Student: How does a binder grip a helix whose leucines and isoleucine sit among charged side chains? The target is a YokE-like PH domain-containing protein from Chloroflexota.

Target sequence: MDSIPVRFPEIYQGLADAEGVLRISSDALTLEYQVKDNLIGVVKSGVSTAVIPFDHIDEVDFRSKFLWTSLNIRVDSMQIVGDVPGAKQGAIKLKIPRRYKREAAEIAHEASIRSSQSKLDRLEGDADAL

Starting minibinder: PPSLAEIYKILMKLLEEYRNNFKKKDYERRFRRARGGDDDDDDDDDDDDADDGHEDVELIYLIGRLIRLIIRVAAAAAAAA

The two are predicted to dock like this:
Amino acid sequence: MDSIPVRFPEIYQGLADAEGVLRISSDALTLEYQVKDNLIGVVKSGVSTAVIPFDHIDEVDFRSKFLWTSLNIRVDSMQIVGDVPGAKQGAIKLKIPRRYKREAAEIAHEASIRSSQSKLDRLEGDADAL
Amino acid sequence: PPSLAEIYKILMKLLEEYRNNFKKKDYERRFRRARGGDDDDDDDDDDDDADDGHEDVELIYLIGRLIRLIIRVAAAAAAAA
């Protein structure tokens, strides 16, 4: 599974909704999303994209409850996620439909692995220079 | 030069992930779904992603690499002292 649908919780105090797709590739998580205005109910045109390289991911936390599944992604730079709705202090929270729970868990696990691999490759290179 | 603090932080994170996977798999093996050991405990991560969590070869491999890296850096520091 290379992508899953996502929603963003609690943006603009409920005045807007955001939905999108979280995709995993060999070197990054990509979040493609669209924000729509709740006042008129017209979907805003324009898709925004945030690319999160694995080397910049600090944590991917997957949680599943009775009614919803969530994915928390923490990064080491606000510049990477600065335009993502609801992003605070380098953290993004996403809600996942329960029917995609398994795929979301797989993406979260793989992202954690690839993040650790990327950082370890760098650290080993540093050690080899000793 | 690599930061031992960063290396240790990554290792502790991976060990915790490994422990959590192992606890879940051990519990589910004792209570396979057909024997009432379904994951109906309503815990927060009721998935079983085909679970091969204790067969998570990549996780074990990364932990091993980190341990070797710690040993390399510690040995280099001891030789310099």

Tutor: It has to cover greasy surface while accommodating the charges beside it. The starting design approaches with helices 1 and 3. Every structure and outcome here is computed, with nothing measured in a lab. Each mutant is built on and compared with the baseline, the best design so far. Residues numbered above 100 are the target's, and lower ones are the binder's unless stated otherwise.

Student: What do P2Y, E17Y and A76V do together?

Tutor: Predicted affinity falls sharply, so the baseline stays. Loop residue P2 originally rests against D126, A127 and L130, E17 in helix 1 hydrogen-bonds to S112, and A76 in helix 3 grazes L130. The mutant cannot be placed reliably. Added bulk may be the trouble, but no single substitution can be blamed.

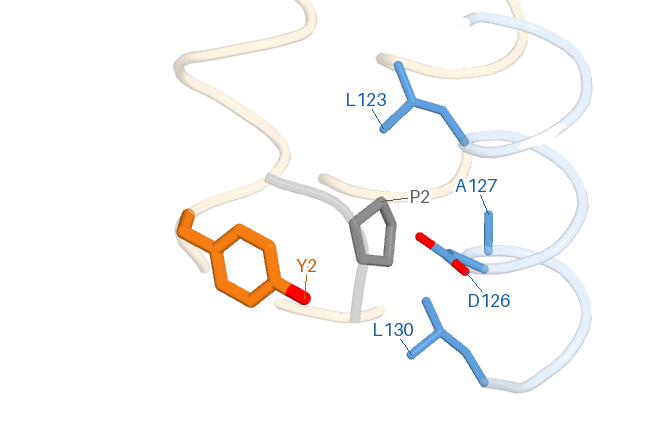
P2Y beside target D126, A127 and L130, with the old side chain gray, the new one orange and target residues blue. Only one of the repeated predictions is pictured each time, with dashes for its possible hydrogen bonds; the discussion ignores those that don't recur across predictions.

Student: What about I10L, D46A and I60S?

Tutor: Predicted affinity rises greatly, and all three enter the baseline. In helix 1, I10 lay against K119, whereas L10 reaches S116, K119 and L120. The binder shifts, P1 meets L130, K13 hydrogen-bonds to S116, and L14 eases away from that serine. Neither A46 nor S60 holds a target contact, so leucine, branching farther from the backbone, plausibly fits better, though its effect is not isolated.

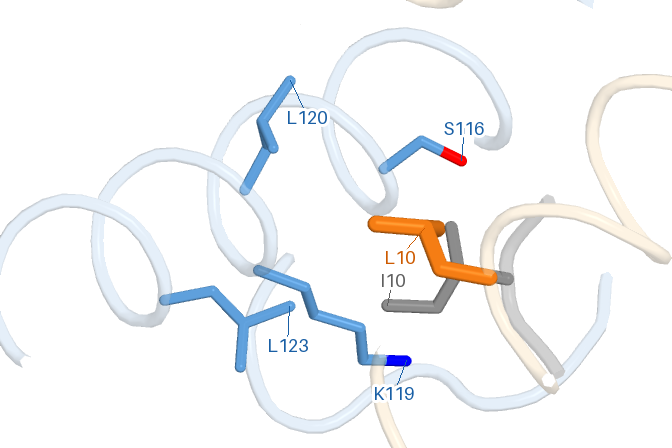
I10L with target S116, K119, L120 and L123.

Student: And L10H with L62R?

Tutor: The pair is predicted to diminish binding severely and is dropped. L10 covered S116, K119 and L120, while L62 in helix 3 lay against I113 and Q117. No dependable arrangement emerges, but polar or charged groups probably suit this partly greasy surface poorly, since burying them means stripping away water.

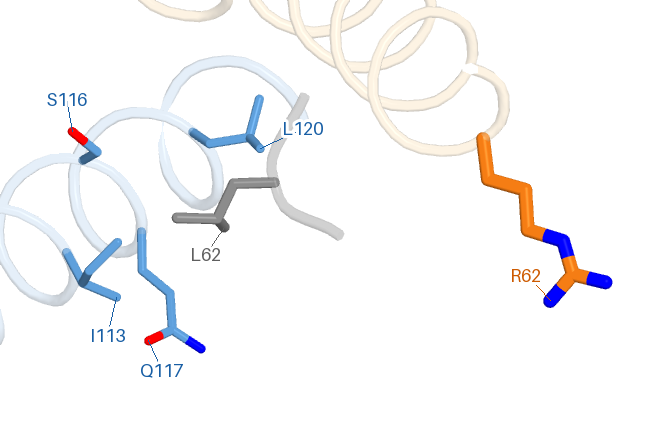
L62R with target I113, S116, Q117 and L120.

Student: How do D56H, R65M and L69V fare?

Tutor: Predicted affinity falls steeply, and none is kept. D56 had no stable contact. In helix 3, R65 lay across L120 and formed salt bridges with D121 and E124, while L69 pressed against L123 and E124. The mutant's placement is uncertain, but methionine cannot make those bridges and valine has less reach, so either could contribute.

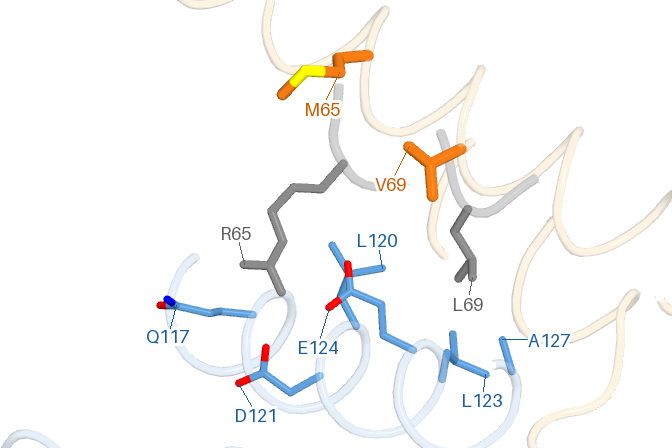
R65M and L69V with target L120, D121, L123 and E124.

Student: What happens with E17D and E58R?

Tutor: They are predicted to boost binding, and both join the baseline. E58 in helix 3 put a negative charge near E110. R58 instead forms a salt bridge with it and leans on I113, which L62 releases. The shorter D17 only brushes S112, while K13 gains hydrogen bonds to that serine's side chain and backbone. Turning repulsion into attraction is the likeliest explanation, although the rearrangement at S112 may share the credit.

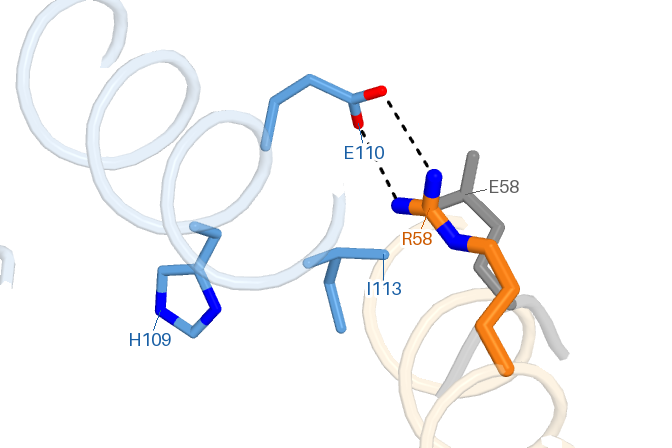
E58R with target H109, E110 and I113.

Student: What of D42E, D44E and L69A?

Tutor: Predicted affinity falls a long way, so the baseline stands. A69 hardly reaches L123 and E124, which leucine covered. The binder shifts, with L62 meeting L120 and P1 leaving L130. In the loop, position 42 still has no lasting contact and E44 merely grazes K101. Both stay acidic, which points to the lost bulk at 69 as the probable cause.

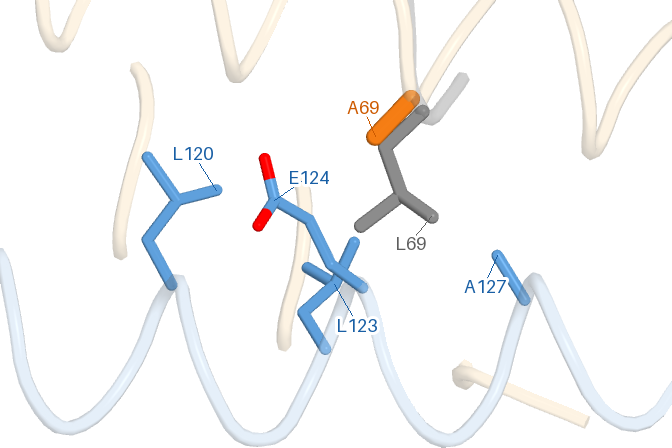
L69A with target L120, L123, E124 and A127.

Student: And P1G, D47R and E55N?

Tutor: Predicted affinity is essentially unchanged, and the baseline stays. All three loop positions loosen their contacts: G1 only skims D126 and L130, R47 loses aspartate's salt bridge to R102, and N55 brushes H109 where glutamate hydrogen-bonded. P2 gains L130, while R58 comes near the like-charged R114. The lost contacts appear dispensable.

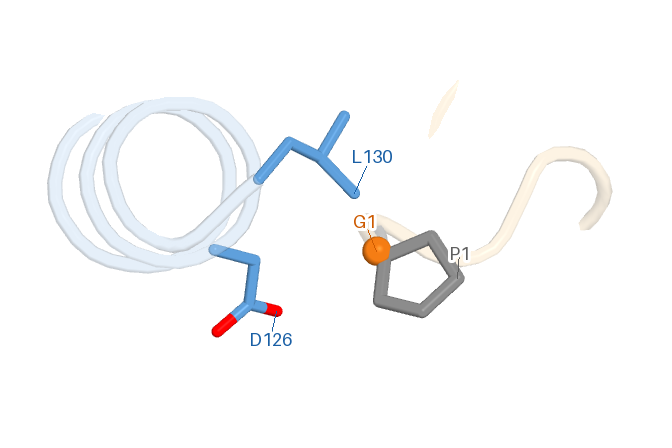
P1G with target D126 and L130.

Student: What follows from P1I, D42E and R65G?

Tutor: A large fall in predicted affinity rules this mutant out. P1 touched L130 and D42 had no steady partner, but R65 engaged L120, D121 and E124. Glycine removes that whole side chain and tends to destabilize helices. It is the main suspect, though there is no trustworthy structure to confirm it.

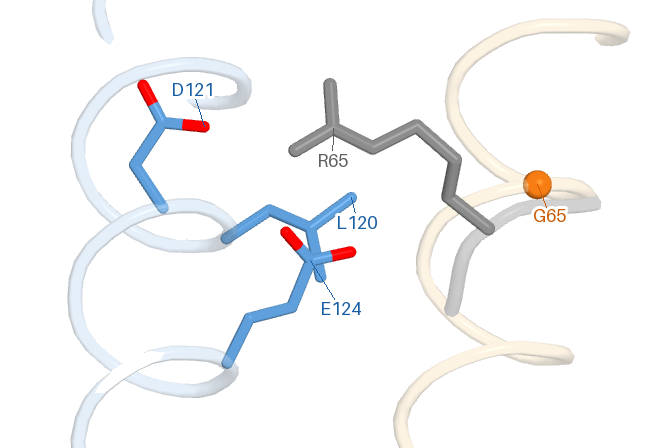
R65G with target L120, D121 and E124.

Student: How about P1M, D44E and E55N?

Tutor: Predicted binding holds level, and nothing is carried forward. M1 makes only glancing contact with L130, as E44 does with the target's K65, and N55 again gives up the hydrogen bond to H109. These loop positions seem tolerant.

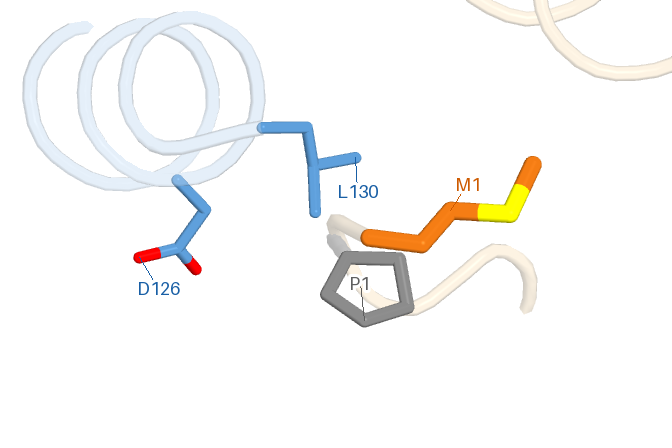
P1M with target D126 and L130.

Student: What do P1G, N21Q and A81Q give?

Tutor: Predicted affinity rises, making this the baseline. G1 loosens its hold on L130, and neither position 21 in helix 1 nor terminal position 81 has a steady contact before or after. The binder shifts, D47 pairs with K101, and D56 replaces E55 against H109, hydrogen bond included. The substituted residues' own contacts do not explain the gain, and P1G also appeared in a neutral mutant.

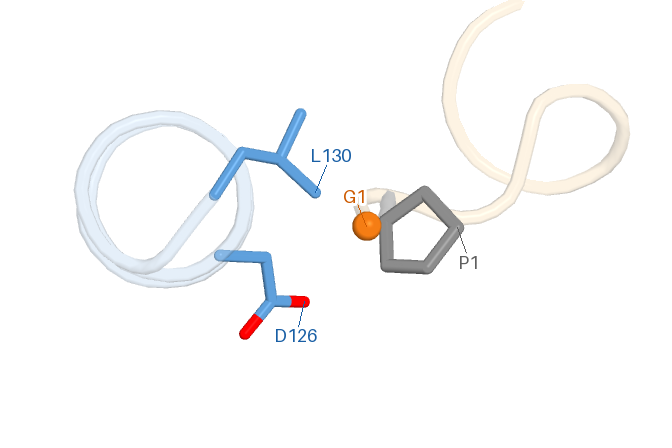
P1G beside target D126 and L130.

Student: And R19E, E55N and R72Q?

Tutor: There is little change in predicted affinity, so the baseline remains. Positions 19 and 55 make no lasting contact either way. Q72 in helix 3 loses arginine's salt bridge to D128 and just brushes A127 and D128. Elsewhere, D17 gains a hydrogen bond to S112, while P2 leaves L123 and D47 leaves K101. The bridge to D128 looks optional here.

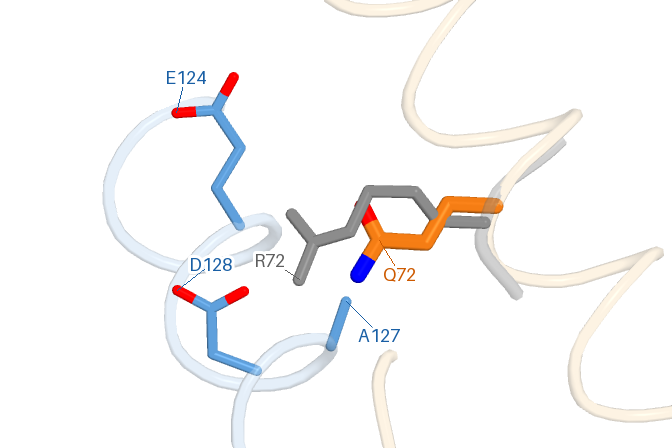
R72Q with target E124, A127 and D128.

Student: What about R58G, L62F and R65P?

Tutor: These are predicted to diminish binding greatly and are discarded. The two arginines supplied bridges to E110, D121 and E124, and L62 sat against Q117 and L120. The mutant finds no convincing placement. Lost charges, a bulky ring and a helix-breaking proline could each disturb helix 3's fit.

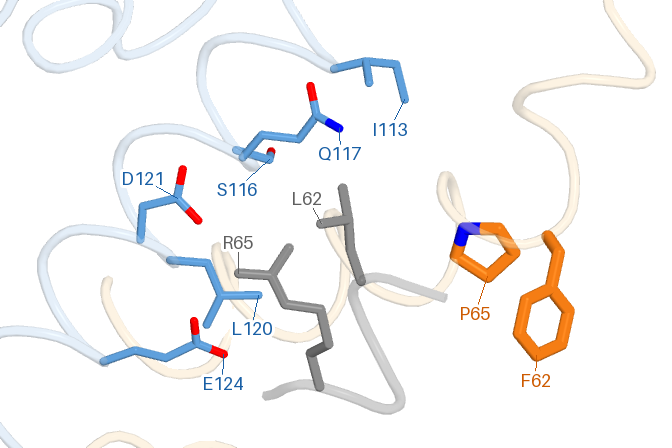
R65P and L62F with target Q117, L120, D121 and E124.

Student: What is the effect of N20E with K24D?

Tutor: Predicted affinity stays about the same, and neither is adopted. These helix 1 positions have no stable target contact before or after, which may be why extra negative charge is tolerated. D17 gains a hydrogen bond to S112, and D47 loses its bridge to K101.

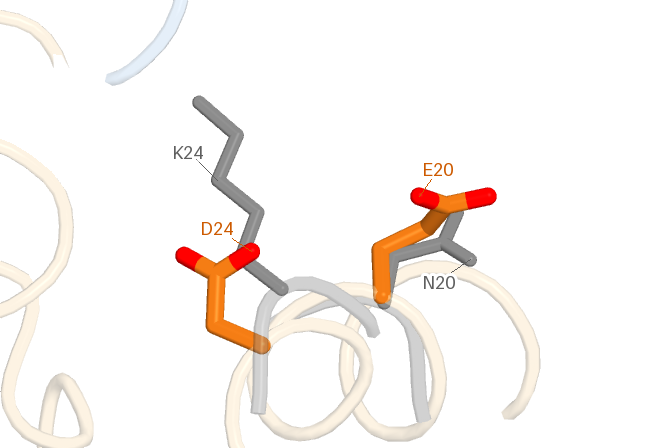
N20E and K24D, with no target residue close enough to draw.

Student: And L10M with R72K?

Tutor: Predicted affinity falls heavily, leaving the baseline in place. K72 preserves the bridge to D128, but M10 lies against L123 instead of S116, K119 and L120. The binder shifts, separating P2 from L123, K9 from the target's D58, and K13 from the backbone of S112. Since position 72 tolerated glutamine, methionine is the likelier cause. Position 10 seems to need leucine's shape as well as its greasiness.

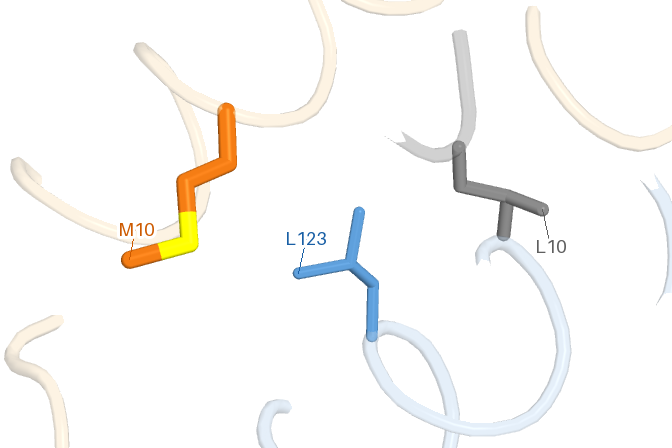
L10M with target L123.

Student: How do D48Q and E55N compare?

Tutor: They leave predicted binding much as it was and are not retained. Neither loop position holds the target in either form. The bridge from D47 to K101 disappears again, at no evident cost.

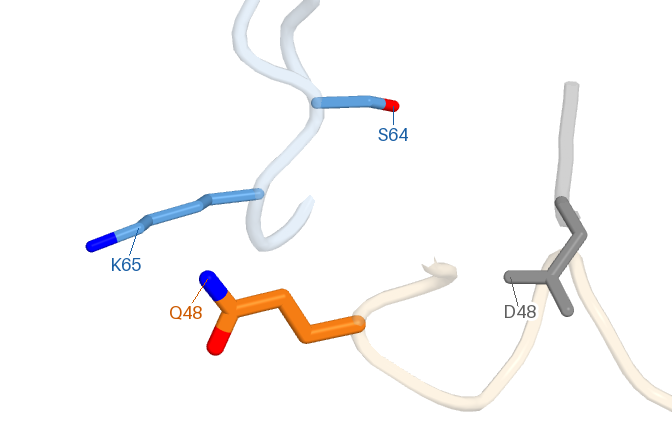
D48Q with target S64 and K65.

Student: What happens with E6R and D47E?

Tutor: Predicted affinity falls sharply, and both are rejected. E6 in helix 1 formed a salt bridge with R122, whereas R6 has no steady partner. E47 lets go of K101, and D56 loses H109. Because the K101 bridge has vanished harmlessly before, placing a positive charge near R122 is the more plausible cause.

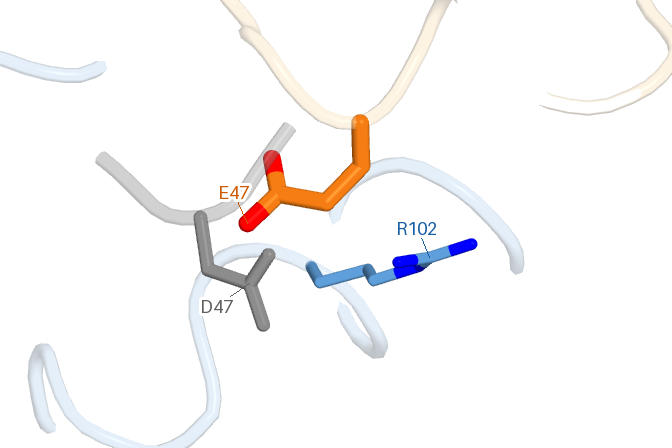
D47E with target R102.

Student: And E6R with R72S?

Tutor: This too is predicted to diminish binding strongly, so the baseline holds. The original side chains bridged to R122 and D128, and without them no reliable complex is modelled. Given the tolerance for Q72, suspicion again falls on E6R, though S72 may add to the loss.

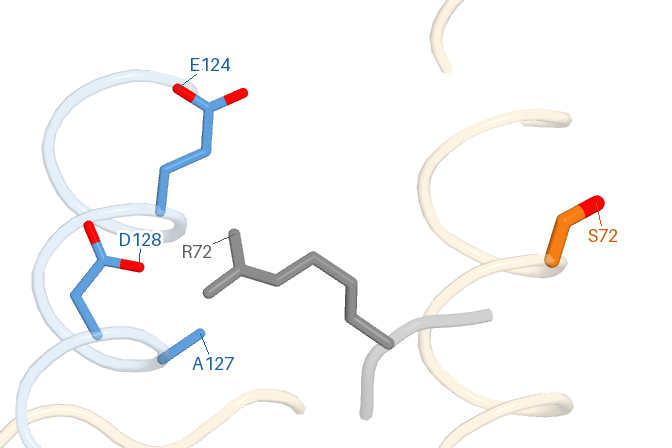
R72S with target E124, A127 and D128.

Student: What about E6M, L14D and R58Q?

Tutor: Predicted affinity falls far below the baseline, and none is kept. Neutral M6 and Q58 cannot form the salt bridges to R122 and E110. L14 only grazed S116, but aspartate there might destabilize helix 1. With the mutant's position unresolved, these explanations cannot be separated.

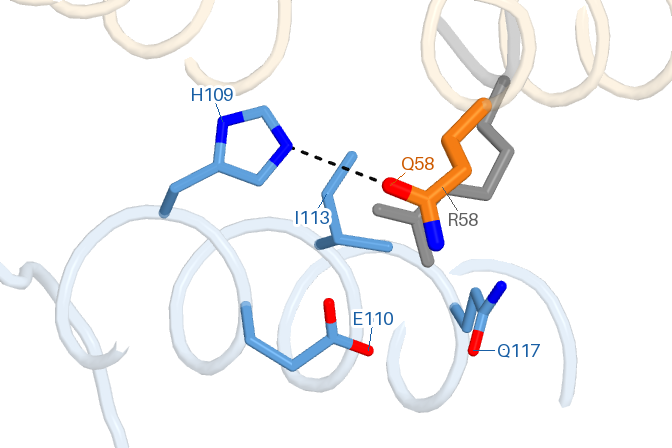
R58Q with target H109, E110, I113 and Q117.

Student: Which design is best overall?

Tutor: The one carrying P1G, I10L, E17D, N21Q, D46A, E58R, I60S and A81Q. Its predicted affinity is far above the starting design's, and its interface is modelled with confidence.

Final sequence: GPSLAEIYKLLMKLLEDYRNQFKKKDYERRFRRARGGDDDDDDDDADDDADDGHEDVRLSYLIGRLIRLIIRVAAAAAAAQ

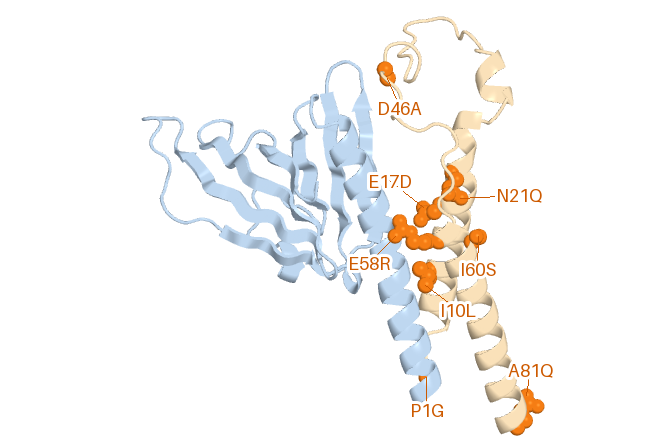
The whole final complex, with the target pale blue, the binder pale orange and side chains that differ from the start as orange spheres.

Student: So what does this target want from a binder?

Tutor: The predictions favor an aliphatic strip along the target helix: L59 against I113, L10, L62 and L66 around L120, and P2, I7 and L69 against L123. Leucine is the preferred side chain among those tried at 10, 62 and 69.

Around that strip, they favor complementary charges: an acid at 6 facing R122, arginine at 58 facing E110, and arginine at 65 spanning D121 and E124. Both arginines also cover greasy target side chains, while K13 supplies hydrogen bonds to S112 and S116. The bridge from R72 and the loop contacts at 1, 47 and 55 seem to matter less.

They disfavor like charges facing each other at 6 or 58, polar replacements in the leucine strip, smaller side chains at 69, and methionine, glycine or proline at 65. Since every mutant combines substitutions, these preferences for individual positions remain inferences.